# Shaping a minibinder for Tim21

Our target was Tim21, a subunit of the mitochondrial inner membrane import translocase, from a flowering plant (Pentapetalae). The site spanned a face of beta strands, an acidic loop and a proline-containing tail.

Target sequence, possibly a single domain: MQSHKTVKGVVNVIDRIQKDLVVRVRIGSPITGYGQESRNRAARQRIPNRIFTDEDGVEHVQINFYIRGPHGAGKVSAEMFRDKVDKQWKYTYLIVEVMQPSRSQLILESYMPAPVAT

Our starting minibinder, 85 residues long: MTYTIKQLIRIFSMAARVFRSQGNPDEAEVAERFLRKLRKARKNGEDGVYDLNNERDFSRLSGRKSGSHASFLRLFRAFFRKLRQ

A model of the two together, with the target as the first chain:
Amino acid sequence: MQSHKTVKGVVNVIDRIQKDLVVRVRIGSPITGYGQESRNRAARQRIPNRIFTDEDGVEHVQINFYIRGPHGAGKVSAEMFRDKVDKQWKYTYLIVEVMQPSRSQLILESYMPAPVAT
Amino acid sequence: MTYTIKQLIRIFSMAARVFRSQGNPDEAEVAERFLRKLRKARKNGEDGVYDLNNERDFSRLSGRKSGSHASFLRLFRAFFRKLRQ
């Protein structure tokens, strides 16, 4: 079910999130990731994901998962794409919604194409 | 800021995905409506540029729901602040 790209994506995202100062204050370290709120361990570990190639041939990986740590918990929504020029995976977006102890939204990464010169 | 139709398709496709993942289905629907019109324009060979901060461009592409444009633009700018820089 889960691909190597999804597993690598989750590990990379958690590494990025753990370095963010606000995330460290609100959620703490170490951070544990899981896929769903369920009593079933196997279902909890399944990471919701979508892998697709867009109409310009760019590969995307989209993942959503929950995190918890010593100080709080939250939800992660992330998408990465593979840049065709340098073959590097880059964030389309990386959003952490801190749910405990209080709700707030952290936008850690966002990507926009360069505008046409005016 | 101005963008080509190709760039706008990528931008609004991303916006629709973000809005749905963040529980904003009305705004996602607006983005998806933009996408349908942009994809039609691309298929018809249009190659113009558009300004995302131009309300007329947004109204023309999204149809007649001007109220939903304000909500869409607010969330869009909150998620994609680098768009203004």
């Amino acid at each position: 079910m889960q691909s190597h790209k999804t597993v690598k994506g989750v590990v990379n995202v958690i590494d990025r999130i753990q370095k963010d100062l606000v995330v460290r204050v609100r959620i703490g370290s170490p951070i544990t990731g899981y896929g769903q709120e369920s009593r079933n361990r196997a279902a909890r570990q399944r990471i919701p994901n979508r892998i697709f190639t867009d109409e310009d041939g760019v590969e995307h990986v989209q993942i959503n998962f929950y995190i918890r740590g010593p100080h709080g918990a939250g939800k992660v929504s992330a998408e990465m794409f593979r840049d065709k020029v340098d073959k590097q995976w880059k964030y389309t977006y990386l959003i952490v919604e801190v749910m405990q102890p209080s709700r707030s939204q952290l936008i850690l990464e966002s990507y926009m194409p360069a505008p046409v010169a005016t | 800021m101005t963008y080509t139709i190709k760039q706008l398709i990528r931008i609004f496709s991303m916006a629709a995905r973000v809005f749905r993942s963040q529980g904003n289905p009305d705004e996602a629907e607006v983005a998806e409506r933009f996408l349908r019109k942009l994809r039609k324009a691309r298929k018809n060979g249009e190659d113009g540029v558009y300004d995302l901060n131009n309300e007329r461009d947004f109204s023309r592409l999204s149809g007649r729901k001007s109220g939903s444009h304000a909500s869409f633009l607010r969330l869009f700018r909150a998620f994609f602040r680098k768009l203004r820089q």

The binder's first helix lay across the target's strands, its opening strand ran beside target Pro113 to Val116, its second helix faced target Glu55 and Asp56, and its fourth met target Ile107 and Met112.

However plausible, all structures and binding effects here were computed, not measured. Each candidate was compared with the parent, the best design so far. Residues belong to the binder unless I call them the target's.

## 1. Positions 10, 39 and 78

Helix mutations p.Arg10Gly, p.Arg39Lys and p.Ala78Gly in the binder were predicted to weaken binding greatly. No reliable complex emerged. Arg10 had rested on target Phe81 and Tyr111, and Arg39 had paired with target Glu55. The two flexible glycines may also have destabilized their helices.

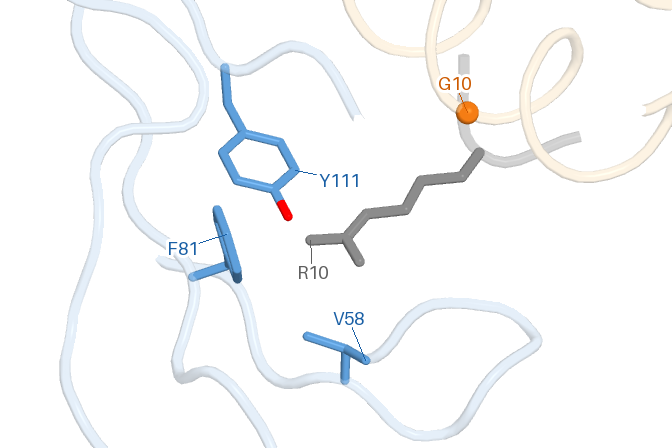
Here is p.Arg10Gly near target Val58, Phe81 and Tyr111, with the old side chain gray, the new orange and target residues blue. In every panel, a dashed line is a polar contact in that particular model; the text counts only contacts that most of the models share.

## 2. Positions 49 and 76

All told, the p.Val49Leu, p.Phe76Tyr variant bound about the same in the prediction, so the parent stayed. The larger side chains firmed up glancing contacts, Leu49 with target Val116 and Tyr76 with target Met112, while Phe79 left target Ile95.

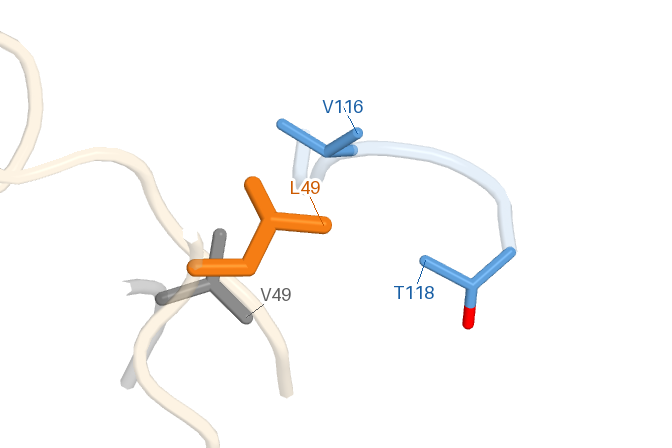
We see p.Val49Leu beside target Val116 and Thr118.

## 3. Positions 3, 10 and 21

Together, p.Tyr3Phe, p.Arg10Gln and p.Ser21Ile appeared beneficial to predicted binding, and were carried forward. In the first helix, Ile21 settled against target Ser77, Tyr93 and Ile95, where serine had only grazed the surface. Phe3 kept target Pro113 and Pro115 and added target Met112. The extra hydrophobic packing perhaps outweighed the contacts lost with Arg10.

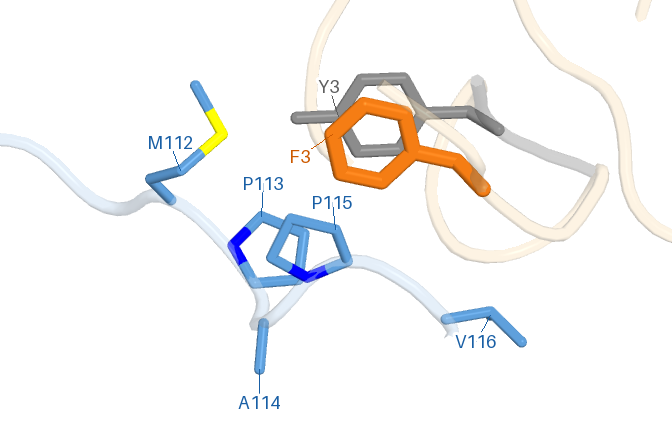
This is p.Tyr3Phe along target Met112 to Val116.

## 4. Positions 2, 39 and 83

With p.Thr2Val, p.Arg39Tyr and p.Leu83Thr made, the binder was expected to bind far worse. Val2 preserved the backbone hydrogen bond to target Val116, but Tyr39 gave up the salt bridge to target Glu55, and the smaller, polar Thr83 lost target Ile107. Either loss could have mattered.

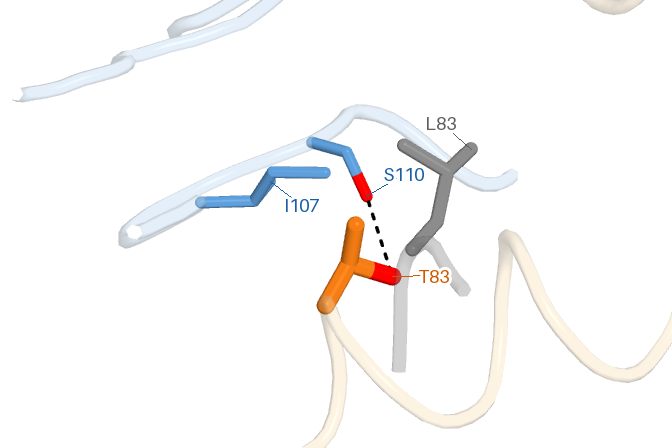
Target Ile107 and Ser110 appear beside p.Leu83Thr.

## 5. Positions 3, 42 and 80

Interface mutations p.Phe3Leu, p.Arg42Lys and p.Phe80Met weakened modelled binding. Leu3 merely brushed the target prolines that phenylalanine had covered, suggesting that their rings suited an aromatic partner. Met80 retained target Met112, and Lys42 paired with target Glu55 and Asp56, although Arg39 lost its salt bridge.

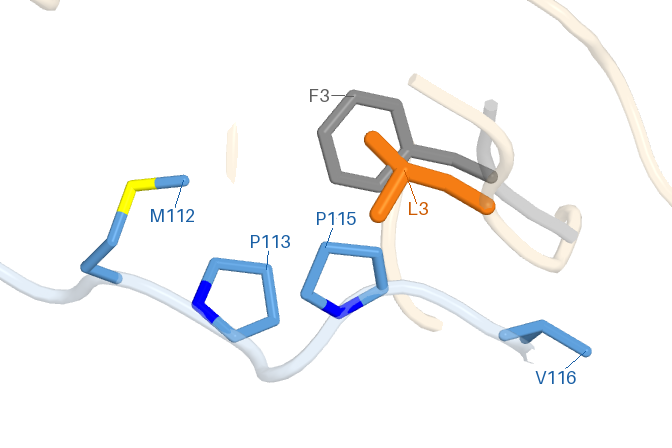
Here is p.Phe3Leu with target Met112, Pro113, Pro115 and Val116.

## 6. Positions 7, 11 and 17

Overall, the p.Gln7Asp, p.Ile11Val, p.Arg17Leu variant was predicted to bind far more weakly, and could not be placed with confidence. In the parent, Gln7 hydrogen-bonded to the backbone of target Ala114, Ile11 covered target Met112 and Pro113, and Arg17 paired with target Glu79. Leucine offered that acid no countercharge, one plausible cause among these first-helix changes.

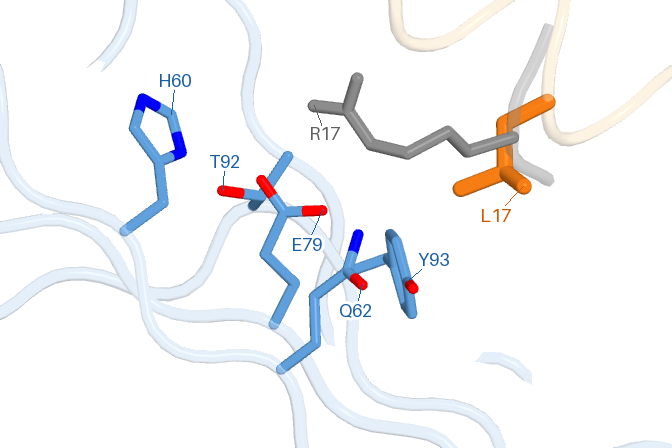
Overlaid on the parent's pose, p.Arg17Leu appears near target Glu79 and Tyr93.

## 7. Positions 1 and 66

The loop mutations p.Met1Pro and p.Ser66Val appeared to help computed binding, and both entered the parent. Pro1 rested against target Pro115, where methionine had lacked a stable contact; its rigid ring may have steadied the chain's end. Position 66 had no lasting target contact either way, though an indirect contribution remained possible.

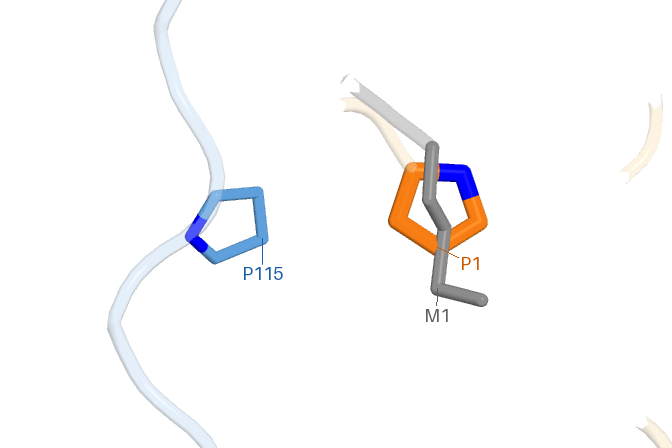
We see p.Met1Pro next to target Pro115.

## 8. Positions 17, 18 and 80

Given p.Arg17Gln, p.Val18Ala and p.Phe80Ser, the binder was expected to bind much worse. Its placement became uncertain. Neutral glutamine could not reproduce the salt bridge to target Glu79, alanine offered less bulk for target Tyr93 and Ile95, and serine replaced the ring that had met target Met112. Their effects could not be separated.

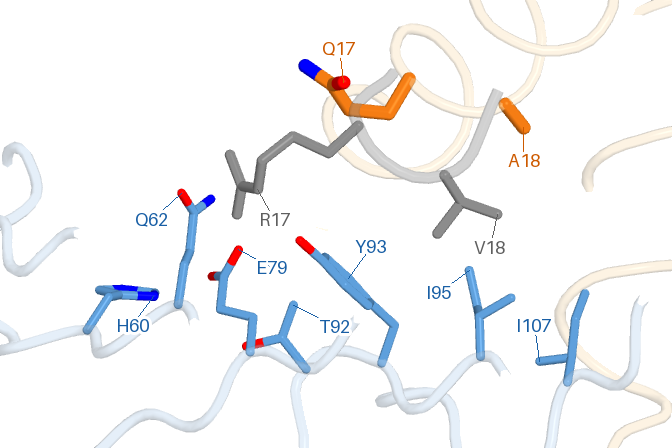
On the parent's pose, p.Arg17Gln and p.Val18Ala are drawn with target Glu79, Tyr93 and Ile95.

## 9. Positions 18, 21 and 42

Helix mutations p.Val18Ala, p.Ile21Tyr and p.Arg42Glu sharply weakened predicted binding, leaving no trustworthy arrangement. Val18 and Ile21 had shared target Tyr93 and Ile95, so shrinking one and enlarging the other may have spoiled the fit. Glu42 probably also repelled target Glu55 and Asp56, which arginine had attracted.

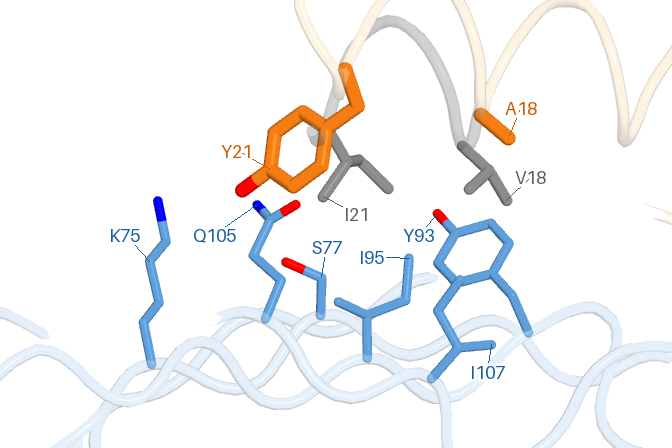
Superimposed on the parent's pose, p.Ile21Tyr and p.Val18Ala appear with target Ser77, Tyr93 and Ile95.

## 10. Positions 7, 14 and 17

Taken whole, the p.Gln7Ala, p.Met14Gln, p.Arg17Trp variant bound far more weakly in the calculation, with no dependable pose. Alanine could not supply Gln7's hydrogen bond, nor tryptophan the charge facing target Glu79. Polar glutamine perhaps also suited target Thr92, Ser110 and Tyr111 less well than Met14 had.

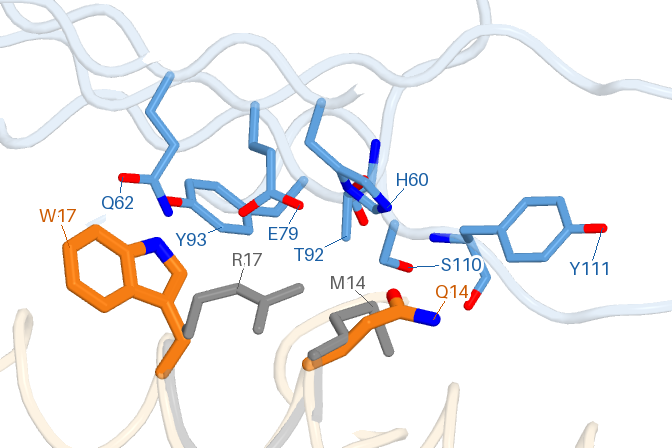
Laid onto the parent's pose, p.Arg17Trp and p.Met14Gln sit near target Glu79, Thr92 and Tyr111.

## 11. Positions 17, 62 and 80

Jointly, p.Arg17Lys, p.Ser62Leu and p.Phe80Ala appeared beneficial to modelled binding, giving a new parent. Lys17, still positive, kept the salt bridge to target Glu79 and the contact with target Tyr93. Ala80 let go of target Met112, so that phenylalanine was dispensable here. Leu62 stayed off the interface, and Gln22 gained target Ile107. These contacts did not clearly explain the improvement.

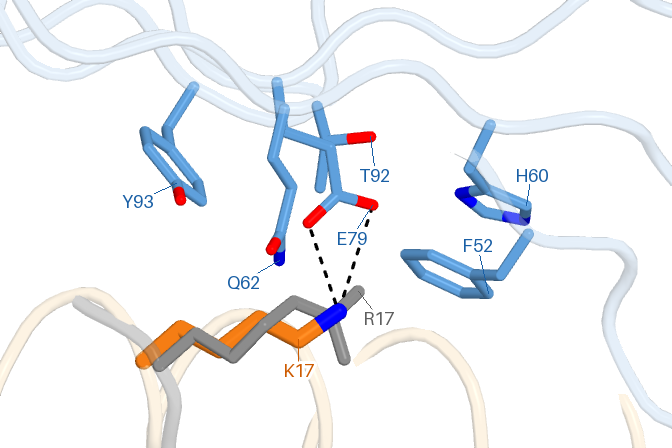
Here is p.Arg17Lys among target Phe52, Glu79 and Tyr93.

## 12. Positions 1, 18 and 85

Once p.Pro1Ser, p.Val18Leu and p.Gln85Leu were made, the binder was predicted to bind far worse. Ser1 retained target Pro115 and Leu85 reached target Met112. Leu18 kept target Ile95 but traded target Tyr93 for Ile107, which the binder's Gln22 no longer contacted. The longer side chain may have nudged the first helix out of place.

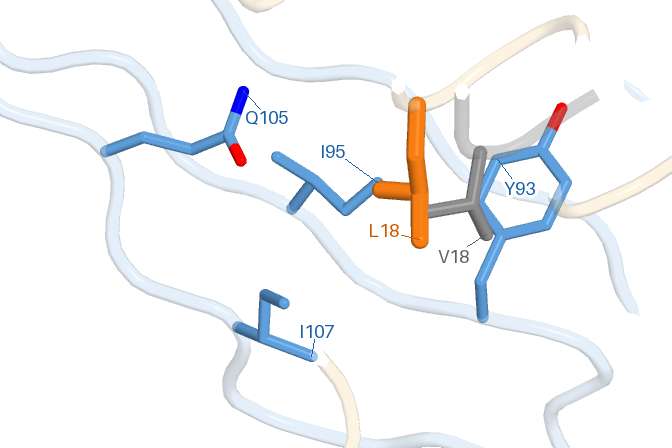
Target Tyr93, Ile95, Gln105 and Ile107 accompany p.Val18Leu.

## 13. Positions 10, 14 and 58

Helix mutations p.Gln10Arg, p.Met14Val and p.Phe58Leu strengthened predicted binding, and all were kept. Gln10 had met only target Tyr111; the restored arginine added target Phe81 and a hydrogen bond to target Thr92. Val14 retained just target Thr92 from methionine's broad footprint, perhaps making room for arginine. Position 58 remained outside the interface.

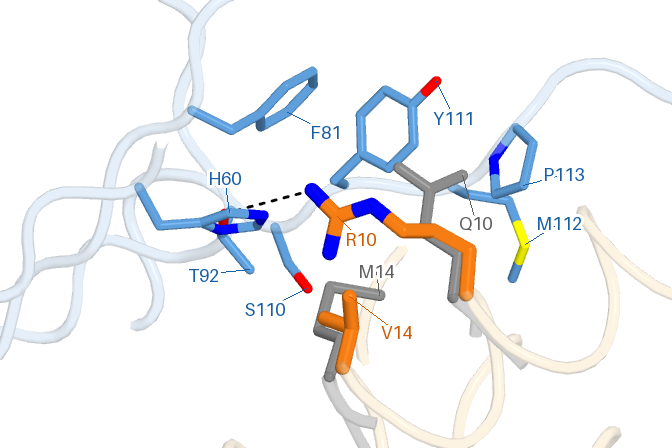
We see p.Met14Val and p.Gln10Arg with target Phe81, Thr92 and Tyr111.

## 14. Positions 10, 18 and 82

All told, the p.Arg10Met, p.Val18Thr, p.Lys82Asp variant was computed to bind much more weakly. Met10 lost target Phe81 and the hydrogen bond to target Thr92, while the short Asp82 lost target Ile107. Thr18 still met target Ile95, but brought a hydroxyl to a greasy surface, possibly at a cost.

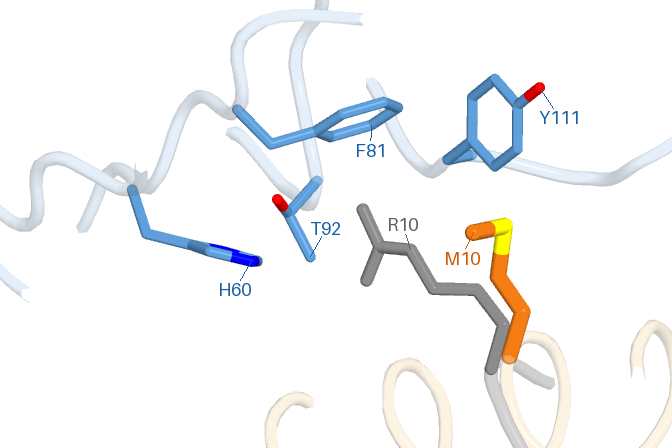
This is p.Arg10Met near target His60, Phe81, Thr92 and Tyr111.

## 15. Positions 6 and 30

The pair p.Lys6Ala and p.Val30Gln appeared inconsequential for predicted binding, and was not kept. Ala6 dropped the contact with target Asp56, and position 30 had none to lose. Arg10's hydrogen bond also vanished, though Arg39 and Arg42 engaged target Glu55 further, perhaps compensating.

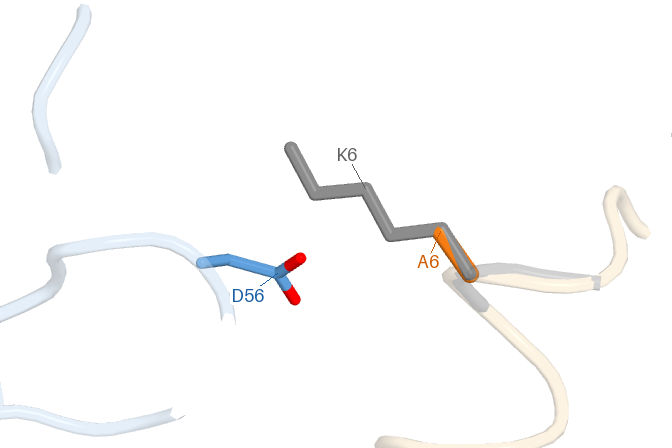
Target Asp56 appears beside p.Lys6Ala.

## 16. Positions 3 and 6

With p.Phe3Gln and p.Lys6Glu in place, the binder was expected to bind far worse. Gln3 only skimmed the tail, where phenylalanine had pressed against target Pro115, and Glu6 lost target Asp56. Since alanine had been tolerated at position 6, the likelier causes were the missing ring, repulsion from the target's acidic loop, or both.

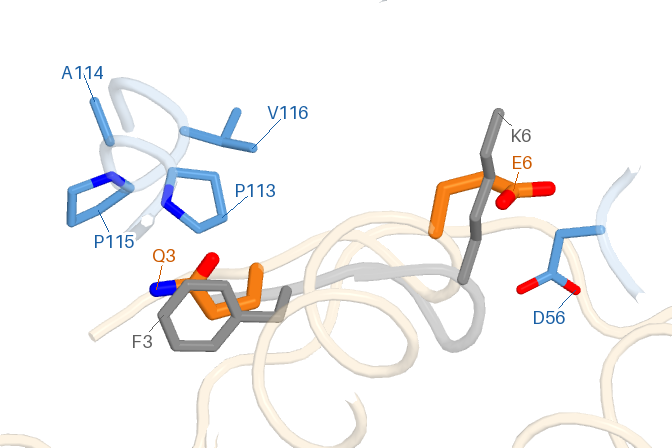
Here are p.Phe3Gln and p.Lys6Glu with target Asp56 and Pro113 to Val116.

## 17. Positions 10, 14 and 79

Helix mutations p.Arg10His, p.Val14Thr and p.Phe79Pro greatly weakened modelled binding. His10 kept target Phe81 and Tyr111 but lost the hydrogen bond to target Thr92, which the binder's Thr14 still touched. Pro79 lost target Met112 and, lacking a backbone amide hydrogen, may have distorted the fourth helix.

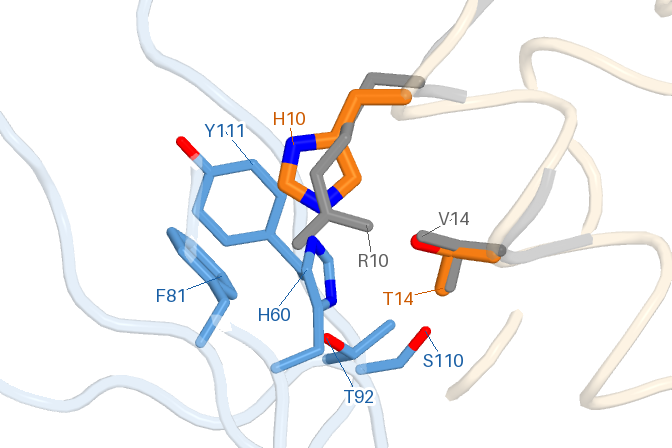
We see p.Arg10His and p.Val14Thr near target Phe81, Thr92 and Tyr111.

## What Tim21 asked of a binder

Candidate 13 was the best overall, with a confidently modelled interface and far better predicted binding than the start. It carried p.Met1Pro, p.Tyr3Phe, p.Met14Val, p.Arg17Lys, p.Ser21Ile, p.Phe58Leu, p.Ser62Leu, p.Ser66Val and p.Phe80Ala.

Its sequence: PTFTIKQLIRIFSVAAKVFRIQGNPDEAEVAERFLRKLRKARKNGEDGVYDLNNERDLSRLLGRKVGSHASFLRLFRAFARKLRQ

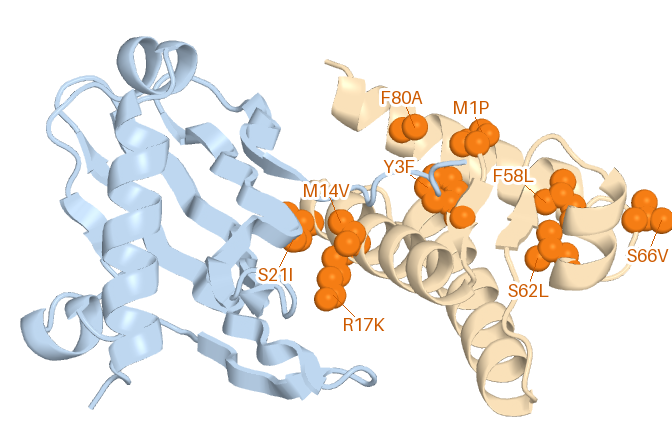
The whole final complex shows the target in pale blue, the binder in pale orange and side chains changed from the start as orange spheres.

Because mutations always came in groups, the lessons for single positions remained inferences. The predictions favored an interface carried by the first helix, with a positive side chain at 17 facing target Glu79, and compact Val18 beside hydrophobic Ile21 over target Tyr93 and Ile95. They favored Arg10 with Val14 near target Phe81, Thr92 and Tyr111, although glutamine at 10 was workable. Polar Gln7 and Gln22 supplied hydrogen bonds, and Ile11 covered target Met112 and Pro113.

Along the target's tail, the predictions favored proline at 1, backbone pairing at 2 and an aromatic ring at 3. Positive residues at 39 and 42 complemented the acidic loop, while Phe79, Lys82 and Leu83 supplied packing from the fourth helix.

The changes to avoid, by these predictions, were removing the charge at 17 or the ring at 3, making 18 smaller, larger or polar, placing acids opposite target Glu55 and Asp56, and putting glycine or proline into the contacting helices.